# A nanobody interface with a DUF2470 protein

The target is a DUF2470 domain-containing protein. Its binding site combines a helical edge with a face of β-strands and their adjoining loops.

Target sequence: MPHIFDEAALSGVLGHMNNDHADDNLLIARAFSPLADVISSEMTSFDGAAGQWHVITADGTEDVIRVPWPGGDITERREVRREIVALYDAACARLGVTARPHD

Starting binder, a 124-residue nanobody (VHH): EVQLVESGGGVVQPGGSLRLSCAASGFTFDYVMMYWYRQAAGIERELIAAINLSGTIVYVDSVKGRFTISRDNSENTMYLQMNSLRAEDTGLYYCARLDIVIGRPRRTSLYSSWGQGTLVTVSS

A model of the two together, with the target as the first chain:
């Protein structure tokens, strides 16, 4: 069973991604969603195995995508941020977009 | 418990305008994205617009340029200004929010709360 994070971890990570990194959510969704013309992505949940995004297309189609962590299963909140950065980098590579530097 | 109450619907002629409201209560204020949907008779609910706490706004192509979504956080209320209304805009209009899913995410649990809807009728 993948690790289950508590509400504090979910609220913190989801809030940060959705309010401060909406563009990253969109890149991840465009890279990994089977749907074309994704115009919105909101991170809705995560667990030890994957992140989950609600996606919307230009014609109003909705889906929920589940994207496995690039580094495999995790158990700590700090690892979630590392894996999201890795997903962002992978999304940029898939889309042919130059990734911004990370610290 | 979470409650969403839509209002502002009515009967209007093509080309007219209406402003819908969604009054929300019973949930926390962090990071939630709010949505407007509509449902015509015999058709599945369709997403039309969304806004998050930071003010990022999404419109589907069918309403872009005609509808404006906004939020008043001090009133815990979301609005939909609808201009240049057409017959195909007729339907029940709902607001919704995404729920936090603890543990394994499930597609069907994303929207645990819906209002009763407010009816918009565009007819000549």
């Amino acid at each position: 069973m993948p690790h289950i994070f508590d509400e504090a971890a979910l609220s913190g990570v989801l809030g940060h991604m959705n309010n401060d990194h909406a563009d990253d959510n969109l890149l991840i969704a465009r890279a990994f969603s089977p749907l074309a013309d994704v115009i919105s992505s909101e991170m809705t949940s995560f667990d030890g195995a994957a992140g989950q995004w609600h996606v919307i297309t230009a014609d109003g189609t909705e889906d929920v995508i589940r994207v496995p962590w690039p580094g495999g299963d995790i158990t700590e909140r700090r690892e979630v941020r590392r894996e999201i950065v890795a997903l962002y980098d992978a999304a940029c590579a898939r889309l042919g977009v130059t990734a911004r530097p990370h610290d | 418990e979470v409650q969403l109450v839509e209002s502002g619907g009515g009967v209007v002629q093509p080309g007219g305008s209406l402003r819908l409201s969604c009054a929300a209560s019973g949930f926390t204020f962090d990071y939630v994205m709010m949505y407007w949907y509509r449902q015509a008779a015999g058709i599945e609910r369709e997403l039309i617009a969304a806004i998050n706490l930071s003010g990022t706004i999404v419109y589907v192509d069918s309403v872009k340029g005609r509808f404006t979504i906004s939020r008043d956080n001090s009133e815990n209320t979301m609005y939909l200004q609808m201009n240049s209304l057409r017959a195909e805009d007729t339907g029940l209009y709902y607001c919704a929010r995404l729920d936090i899913v603890i543990g394994r995410p499930r597609r069907t649990s994303l929207y645990s709360s819906w209002g009763q809807g407010t009816l918009v009728t565009v007819s000549s």

All structures and binding outcomes here are computational predictions, not measurements. Numbering is sequential along each chain and follows no antibody scheme.

At the start, the binder's CDR3 loop reaches the target's helical residues Glu7, Leu10 and Leu14. CDR1, CDR2 and the framework cover strand residues including Ile39, Glu42, His54, Ile56 and Glu62. Each variant mutates the best binder so far, called the reference, and is compared with it.

## The strand face and the region around Glu42

According to the structural model, Y35I with R106G increases binding. In CDR1, Tyr35 lies against target His54 and hydrogen-bonds to it, whereas Ile35 only grazes target Glu62. In CDR3, Gly106 turns arginine's marginal contact with target Gln52 into a backbone hydrogen bond. Binder Asn52 gains a hydrogen bond to target Glu42 and binder Ile100 meets target Thr44, while binder Val101 loses its bond to target Ser45. Smaller side chains may let the loops settle differently, though neither mutation is tested alone. Both are carried forward.

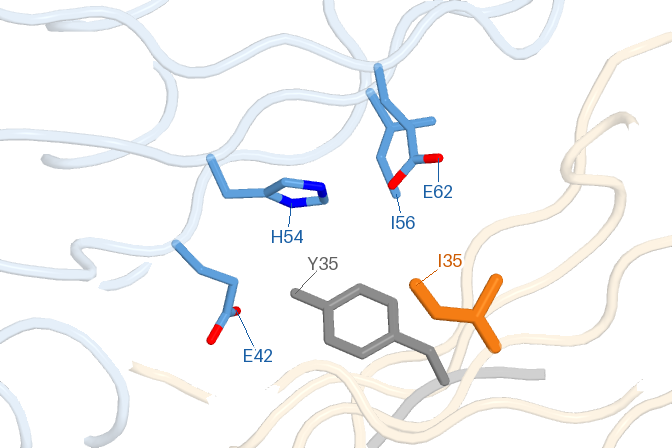
Y35I is shown with target Glu42, His54, Ile56 and Glu62, with the old side chain gray, the new one orange and target residues blue. These views use one predicted model apiece and draw its polar contacts as dashes; the text follows the consensus of the predictions, so the two can differ.

With L53S and P105D installed, the binder is predicted to be about equivalent to the reference. Leu53 in CDR2 rests against target Asn18 and Glu42, while the smaller serine only brushes Asn19. In CDR3, proline's faint contacts give way to an aspartate with no stable partner. The contacts do not explain why these losses cost so little. Neither mutation is kept.

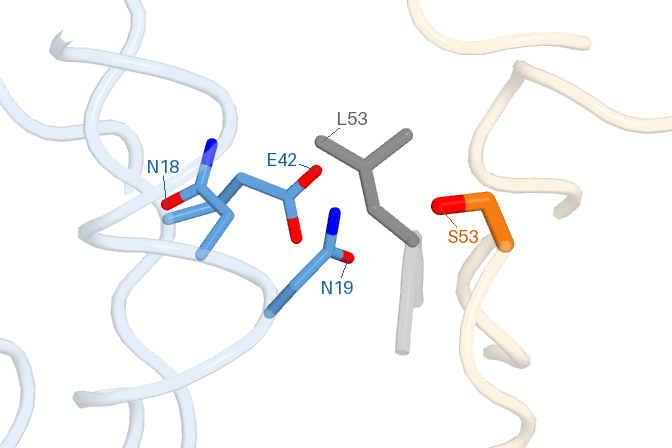
L53S is shown with target Asn18, Asn19 and Glu42.

Judged against the reference, N52K with S54Q confers no clear change in predicted binding. Binder Lys52 replaces asparagine's hydrogen bond to target Glu42 with a salt bridge, and also bonds to target Ser40 and the Ser41 backbone. Binder Gln54 bonds to the backbone of target Asn18, which serine hardly reaches. The cost of removing water from these polar groups may cancel the benefit, and the reference stands.

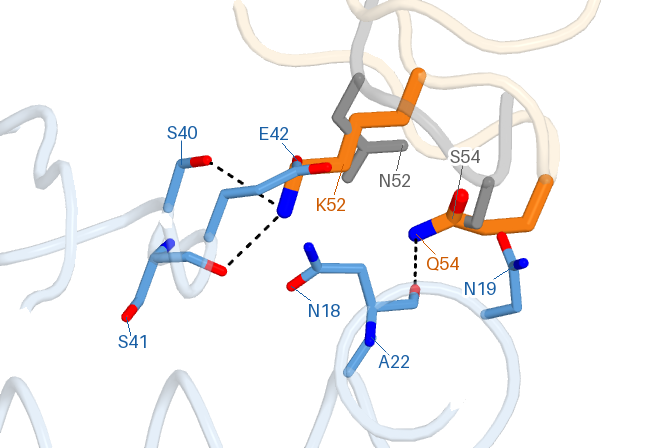
N52K and S54Q are shown with target Asn18, Asn19, Ser40, Ser41 and Glu42.

L98N is expected to leave the binder about equally potent. Leu98 in CDR3 sits against target His54, which asparagine only skims. Binder Asn52 switches its hydrogen bond from target Glu42 to Ser40, and the backbones of binder Ser54 and Arg107 bond to target Glu42 and Gln52, respectively. These adjustments may offset the lost packing. Leu98 stays.

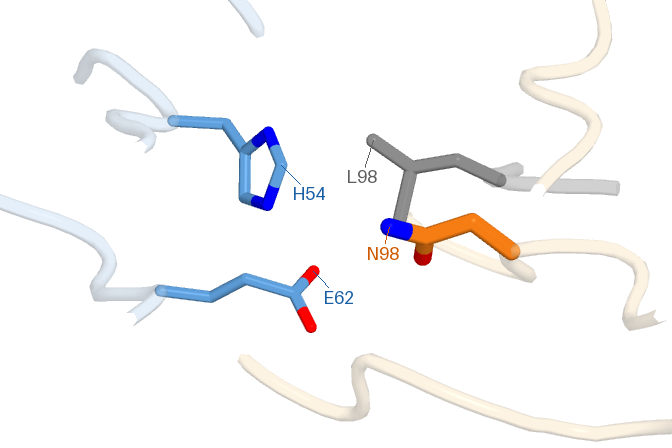
L98N is shown with target His54 and Glu62.

Predicted affinity after L53T stands level with that of the reference. Threonine trades leucine's packing against target Asn18 and Glu42 for a hydrogen bond to Asn19, while CDR3 adds contacts with target Glu42, Glu62 and Val64. The exchange appears even and is not carried forward.

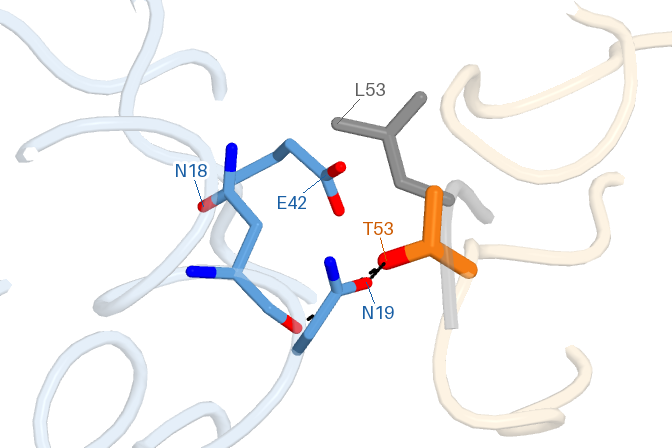
L53T is shown with target Asn18, Asn19 and Glu42.

In the model, N52T with L53S leaves binding essentially unaffected. Binder Thr52 stays against target Glu42 without asparagine's hydrogen bond, and Ser53 gives up leucine's packing to bond with target Asn19. Binder Leu98 gains contact with target Glu42 and Thr44. This part of CDR2 seems to accept several polar arrangements, and the reference is unchanged.

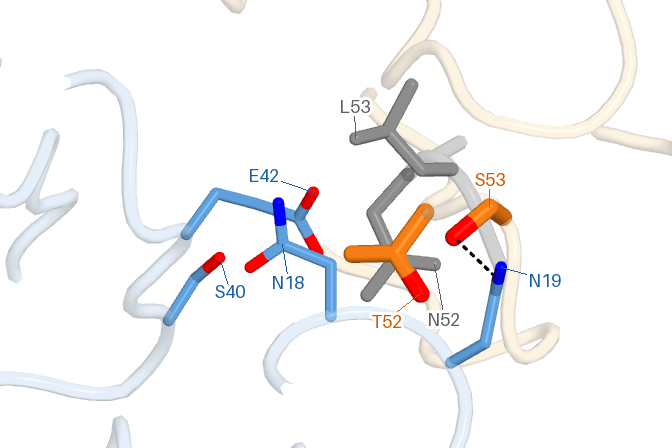
N52T and L53S are shown with target Asn18, Asn19, Ser40 and Glu42.

## CDR3 between helix and strands

With I102M and T108Y installed, the model predicts an equivalent binder. Met102 contacts target Leu14 where isoleucine contacts Leu10, and Tyr108 lies against target Val64, which threonine scarcely reaches. The larger side chains seem to redistribute nonpolar contact without improving the overall fit, and neither is kept.

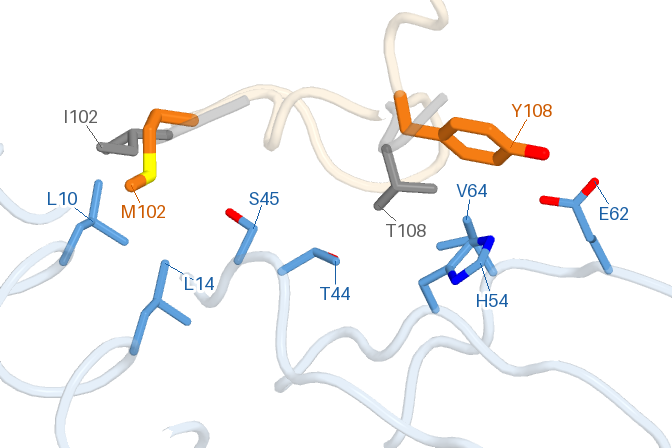
I102M and T108Y are shown with target residues including Leu10, Leu14 and Val64.

Compared with the reference, I100V with S112K confers improved predicted binding. Val100 preserves isoleucine's contact with target Thr44. Binder Ser112 has no lasting partner, but Lys112 forms a salt bridge with target Glu62. Pairing a long, positive side chain with this carboxylate is a plausible source of the gain, although the shorter valine may also contribute. Both mutations enter the reference.

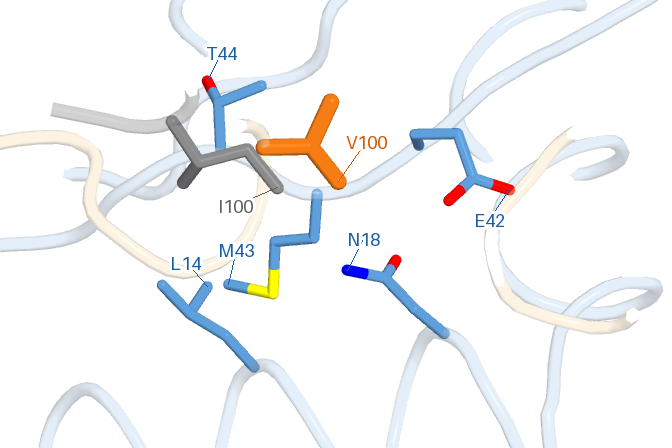
I100V is shown with target Leu14, Asn18, Glu42, Met43 and Thr44.

P105D is predicted to render the binder far more potent. Proline lightly touches target Ile4, Ser45 and Asp47, and aspartate only grazes Ile4, so direct contacts do not explain the gain. The pose shifts, however, bringing binder Ile102 against target Glu7 and Ser11, and binder Thr108 against target Leu10. Releasing proline's backbone constraint may help CDR3 fit the helix. The same mutation makes no net difference alongside L53S in the earlier reference, so its benefit appears to depend on the surrounding sequence. Asp105 is carried forward.

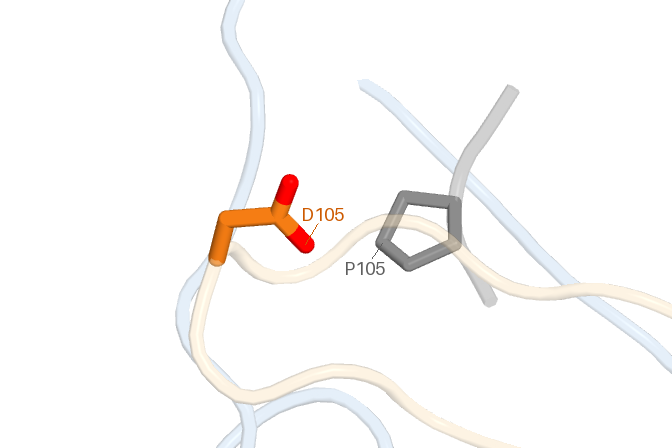
P105D is shown with the old binder laid onto the new pose and no target residue close enough to draw.

Computed affinity after R107G and L110V falls below that of the reference. Gly107 loses arginine's faint contact with target Ile4, Val110 meets target Thr44 as leucine does, and binder Tyr37 gains packing against target Glu62. These small changes do not explain the decline, though a looser loop or reduced side-chain bulk could contribute. The pair is dropped.

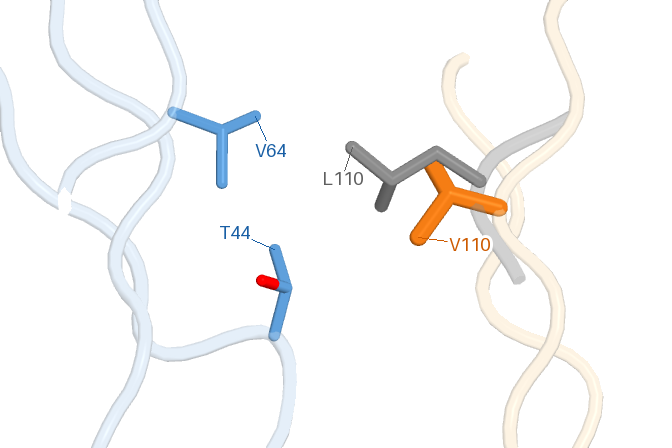
L110V is shown with target Thr44 and Val64.

## The helical edge and the CDR2 flank

According to the model, L53N with D105I greatly decreases binding. Asn53 loses leucine's packing against target Asn18 and Glu42 and its backbone hydrogen bond to Glu42, while Ile105 finds no stable partner. The pose shifts. Despite new contacts with target Asn19, Thr44 and Glu62, framework Val60 and Asp61 lose interactions with the target loop at Ala58 and Asp59. Either mutation could drive this rearrangement, and neither is retained.

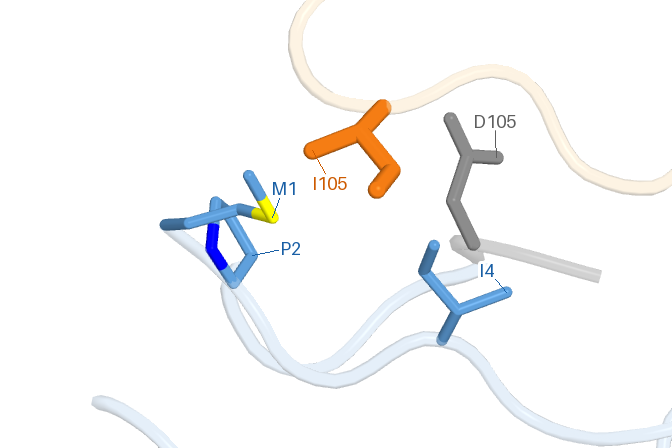
D105I is shown with target Met1, Pro2 and Ile4, with the old binder laid onto the new pose.

With D30R installed, the binder is expected to match the reference. Asp30 in CDR1 makes no consistent contact, whereas arginine reaches target Leu14, and binder Leu53 adds contact with target Asn19. Restraining a flexible arginine may cost about as much as the contact returns. Asp30 stays.

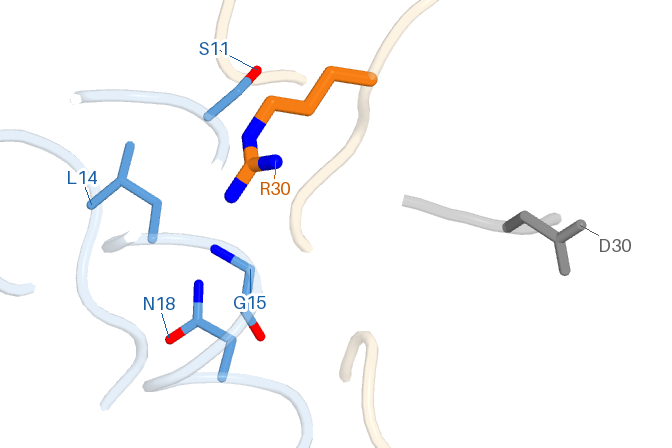
D30R is shown with target Ser11, Leu14, Gly15 and Asn18, with the old binder laid onto the new pose.

Judged against the reference, V58M with I102P confers sharply diminished predicted binding. Met58 in CDR2 keeps valine's contact with target Ile39 but exchanges Ser40 for Ile56. Pro102 retains target Glu7 but loses Leu10 and Ser11. Packing also disappears between binder Asp61 and target Ala58, and between binder Thr108 and target Ser45. Proline may distort CDR3, or methionine may crowd the strands. Both are set aside.

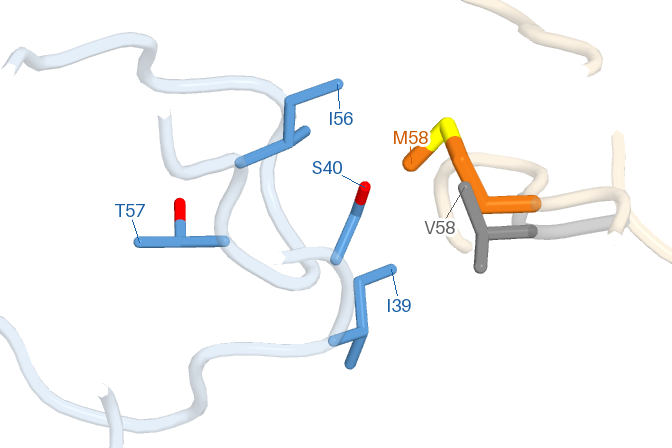
V58M is shown with target Ile39, Ser40, Ile56 and Thr57.

A50S with I102M leaves the binder about equally potent in the model. Binder residue 50 only skims target Ile56 in either form. Met102 keeps target Glu7 but loses Leu10 and Ser11, and other contacts with target Leu10, Asn18 and Ala58 lapse. Possibly in compensation, binder Phe29 meets target Glu7 and Ser11, and binder Val32 meets target Glu42. The reference holds.

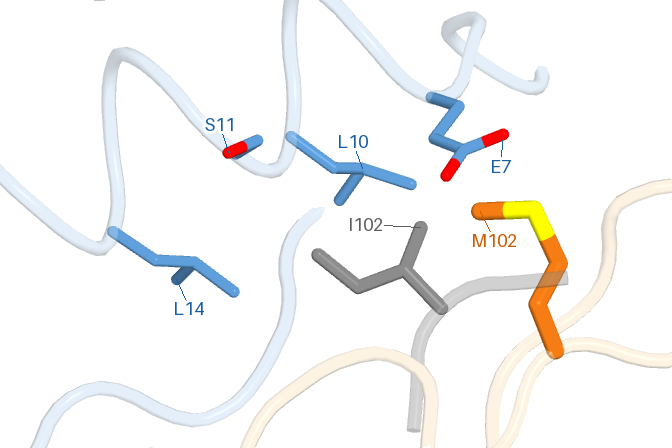
I102M is shown with target Glu7, Leu10, Ser11 and Leu14.

Predicted affinity after N52K and G106W stands far below that of the reference. Lys52 stays against target Glu42 and adds a hydrogen bond to Ser40. Gly106 lies loosely beside the target's N-terminal region, whereas tryptophan settles against target Gln52 and Arg66. The pose shifts, and binder Leu47, Leu53 and Val60 lose contact with target Glu62, Asn18 and Ala58, respectively. Because N52K is tolerated in an earlier pair, tryptophan's bulk is the likelier cause, but it is not tested alone. Neither mutation is kept.

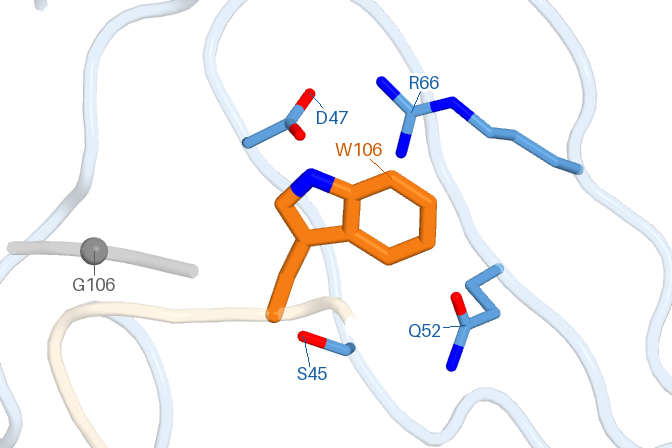
G106W is shown with target Ser45, Asp47, Gln52 and Arg66, with the old binder laid onto the new pose.

The model indicates that V58I with I102L decreases binding. Ile58 contacts target Ile39 and Ser40 just as valine does. Leu102 keeps target Leu10 but loses Glu7 and Ser11, while binder Leu53 parts from target Asn18 and binder Thr108 from target Leu10. Side-chain shape may matter at either position, and unlike the A50S and I102M variant, this one gains no compensating contacts. It is not carried forward.

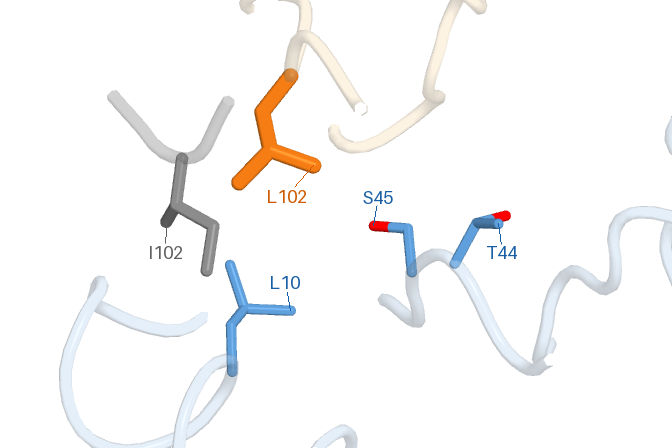
I102L is shown with target Leu10, Thr44 and Ser45, with the old binder laid onto the new pose.

## Thr44 and the acidic strand residues

With V100H installed, the nanobody is predicted to be an inferior binder. Histidine still meets target Thr44, but binder Ile102 loses target Glu7 and Ser11, and binder Thr108 loses target Leu10. Binder Leu110 gains target Val64, while binder Arg107 approaches the like-charged target Arg66. The larger, more polar ring probably disturbs the fit of CDR3 along the helix. Val100 stays.

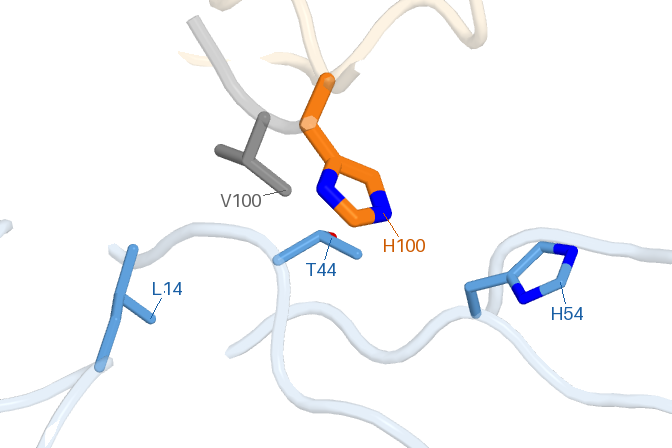
V100H is shown with target Leu14, Thr44 and His54.

Relative to the reference, M33E with L53S confers much weaker predicted binding. Met33 in CDR1 spans target Glu42 and Ile56, whereas glutamate loses Ile56 and places a negative charge beside Glu42. Ser53 keeps the backbone bond to target Glu42 and adds another hydrogen bond, but lacks leucine's packing. Contacts with target Leu10, Ser11 and Ala58 also lapse. Since L53S appears in earlier variants without net loss, charge repulsion is the more plausible explanation, though unproven. The pair is dropped.

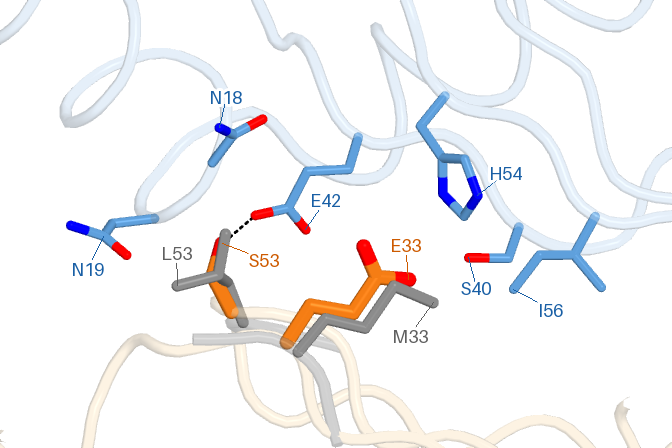
M33E and L53S are shown with target residues including Asn18, Glu42 and Ile56.

T108G with K112F is expected to render the binder far less potent. In the reference, Thr108 lies against target Leu10 and Ser45 and hydrogen-bonds to Ser45, while Lys112 pairs with target Glu62. Glycine has no side chain to offer, and phenylalanine cannot form a salt bridge. The model cannot place this variant reliably, so its contacts are unknown and the loss cannot be assigned to either mutation. Neither is kept.

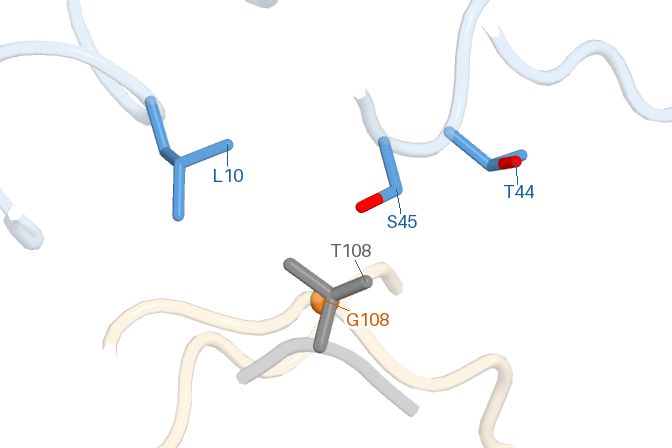
T108G is shown with target Leu10, Thr44 and Ser45.

## The interface as a whole

The best design carries Y35I, I100V, P105D, R106G and S112K. It is predicted to bind far better than the start, with a confidently modelled interface.

Final sequence: EVQLVESGGGVVQPGGSLRLSCAASGFTFDYVMMIWYRQAAGIERELIAAINLSGTIVYVDSVKGRFTISRDNSENTMYLQMNSLRAEDTGLYYCARLDVVIGRDGRTSLYKSWGQGTLVTVSS

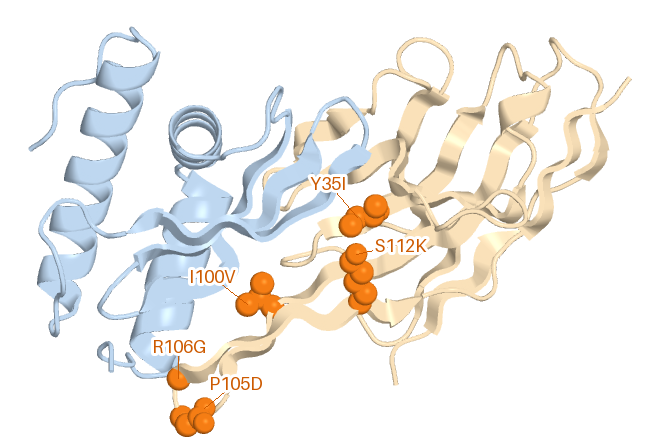
The final complex is shown with the target pale blue, the binder pale orange and side chains that differ from the start as orange spheres.

On the target's strands, the predictions favor nonpolar binder side chains: Met33 and Leu47 over Ile56, Val58 against Ile39, and Val100 and Leu110 against Thr44. Polar partners complete this face, with binder Tyr37 and a positive Lys112 addressing target Glu62, and the backbone of binder Asp61 bonding to target Ala58.

Along the helix, they favor a branched, hydrophobic Ile102 on the binder and a small hydroxyl-bearing Thr108 linking target Leu10 and Ser45. Binder Asp105 and Gly106 make little direct contact and probably serve the shape of CDR3. There is more latitude at binder positions 30, 52, 53, 54 and 98, where some polar replacements are tolerated but extra hydrogen bonds bring no clear predicted gain.

The predictions argue against histidine at binder position 100. With less certainty, because the mutations come in pairs, they also discourage an acid at 33 beside target Glu42, larger residues at 58, proline or leucine at 102, bulky hydrophobic residues at 105 or 106, trimming 107 and 110, and giving up the polar groups at 108 and 112.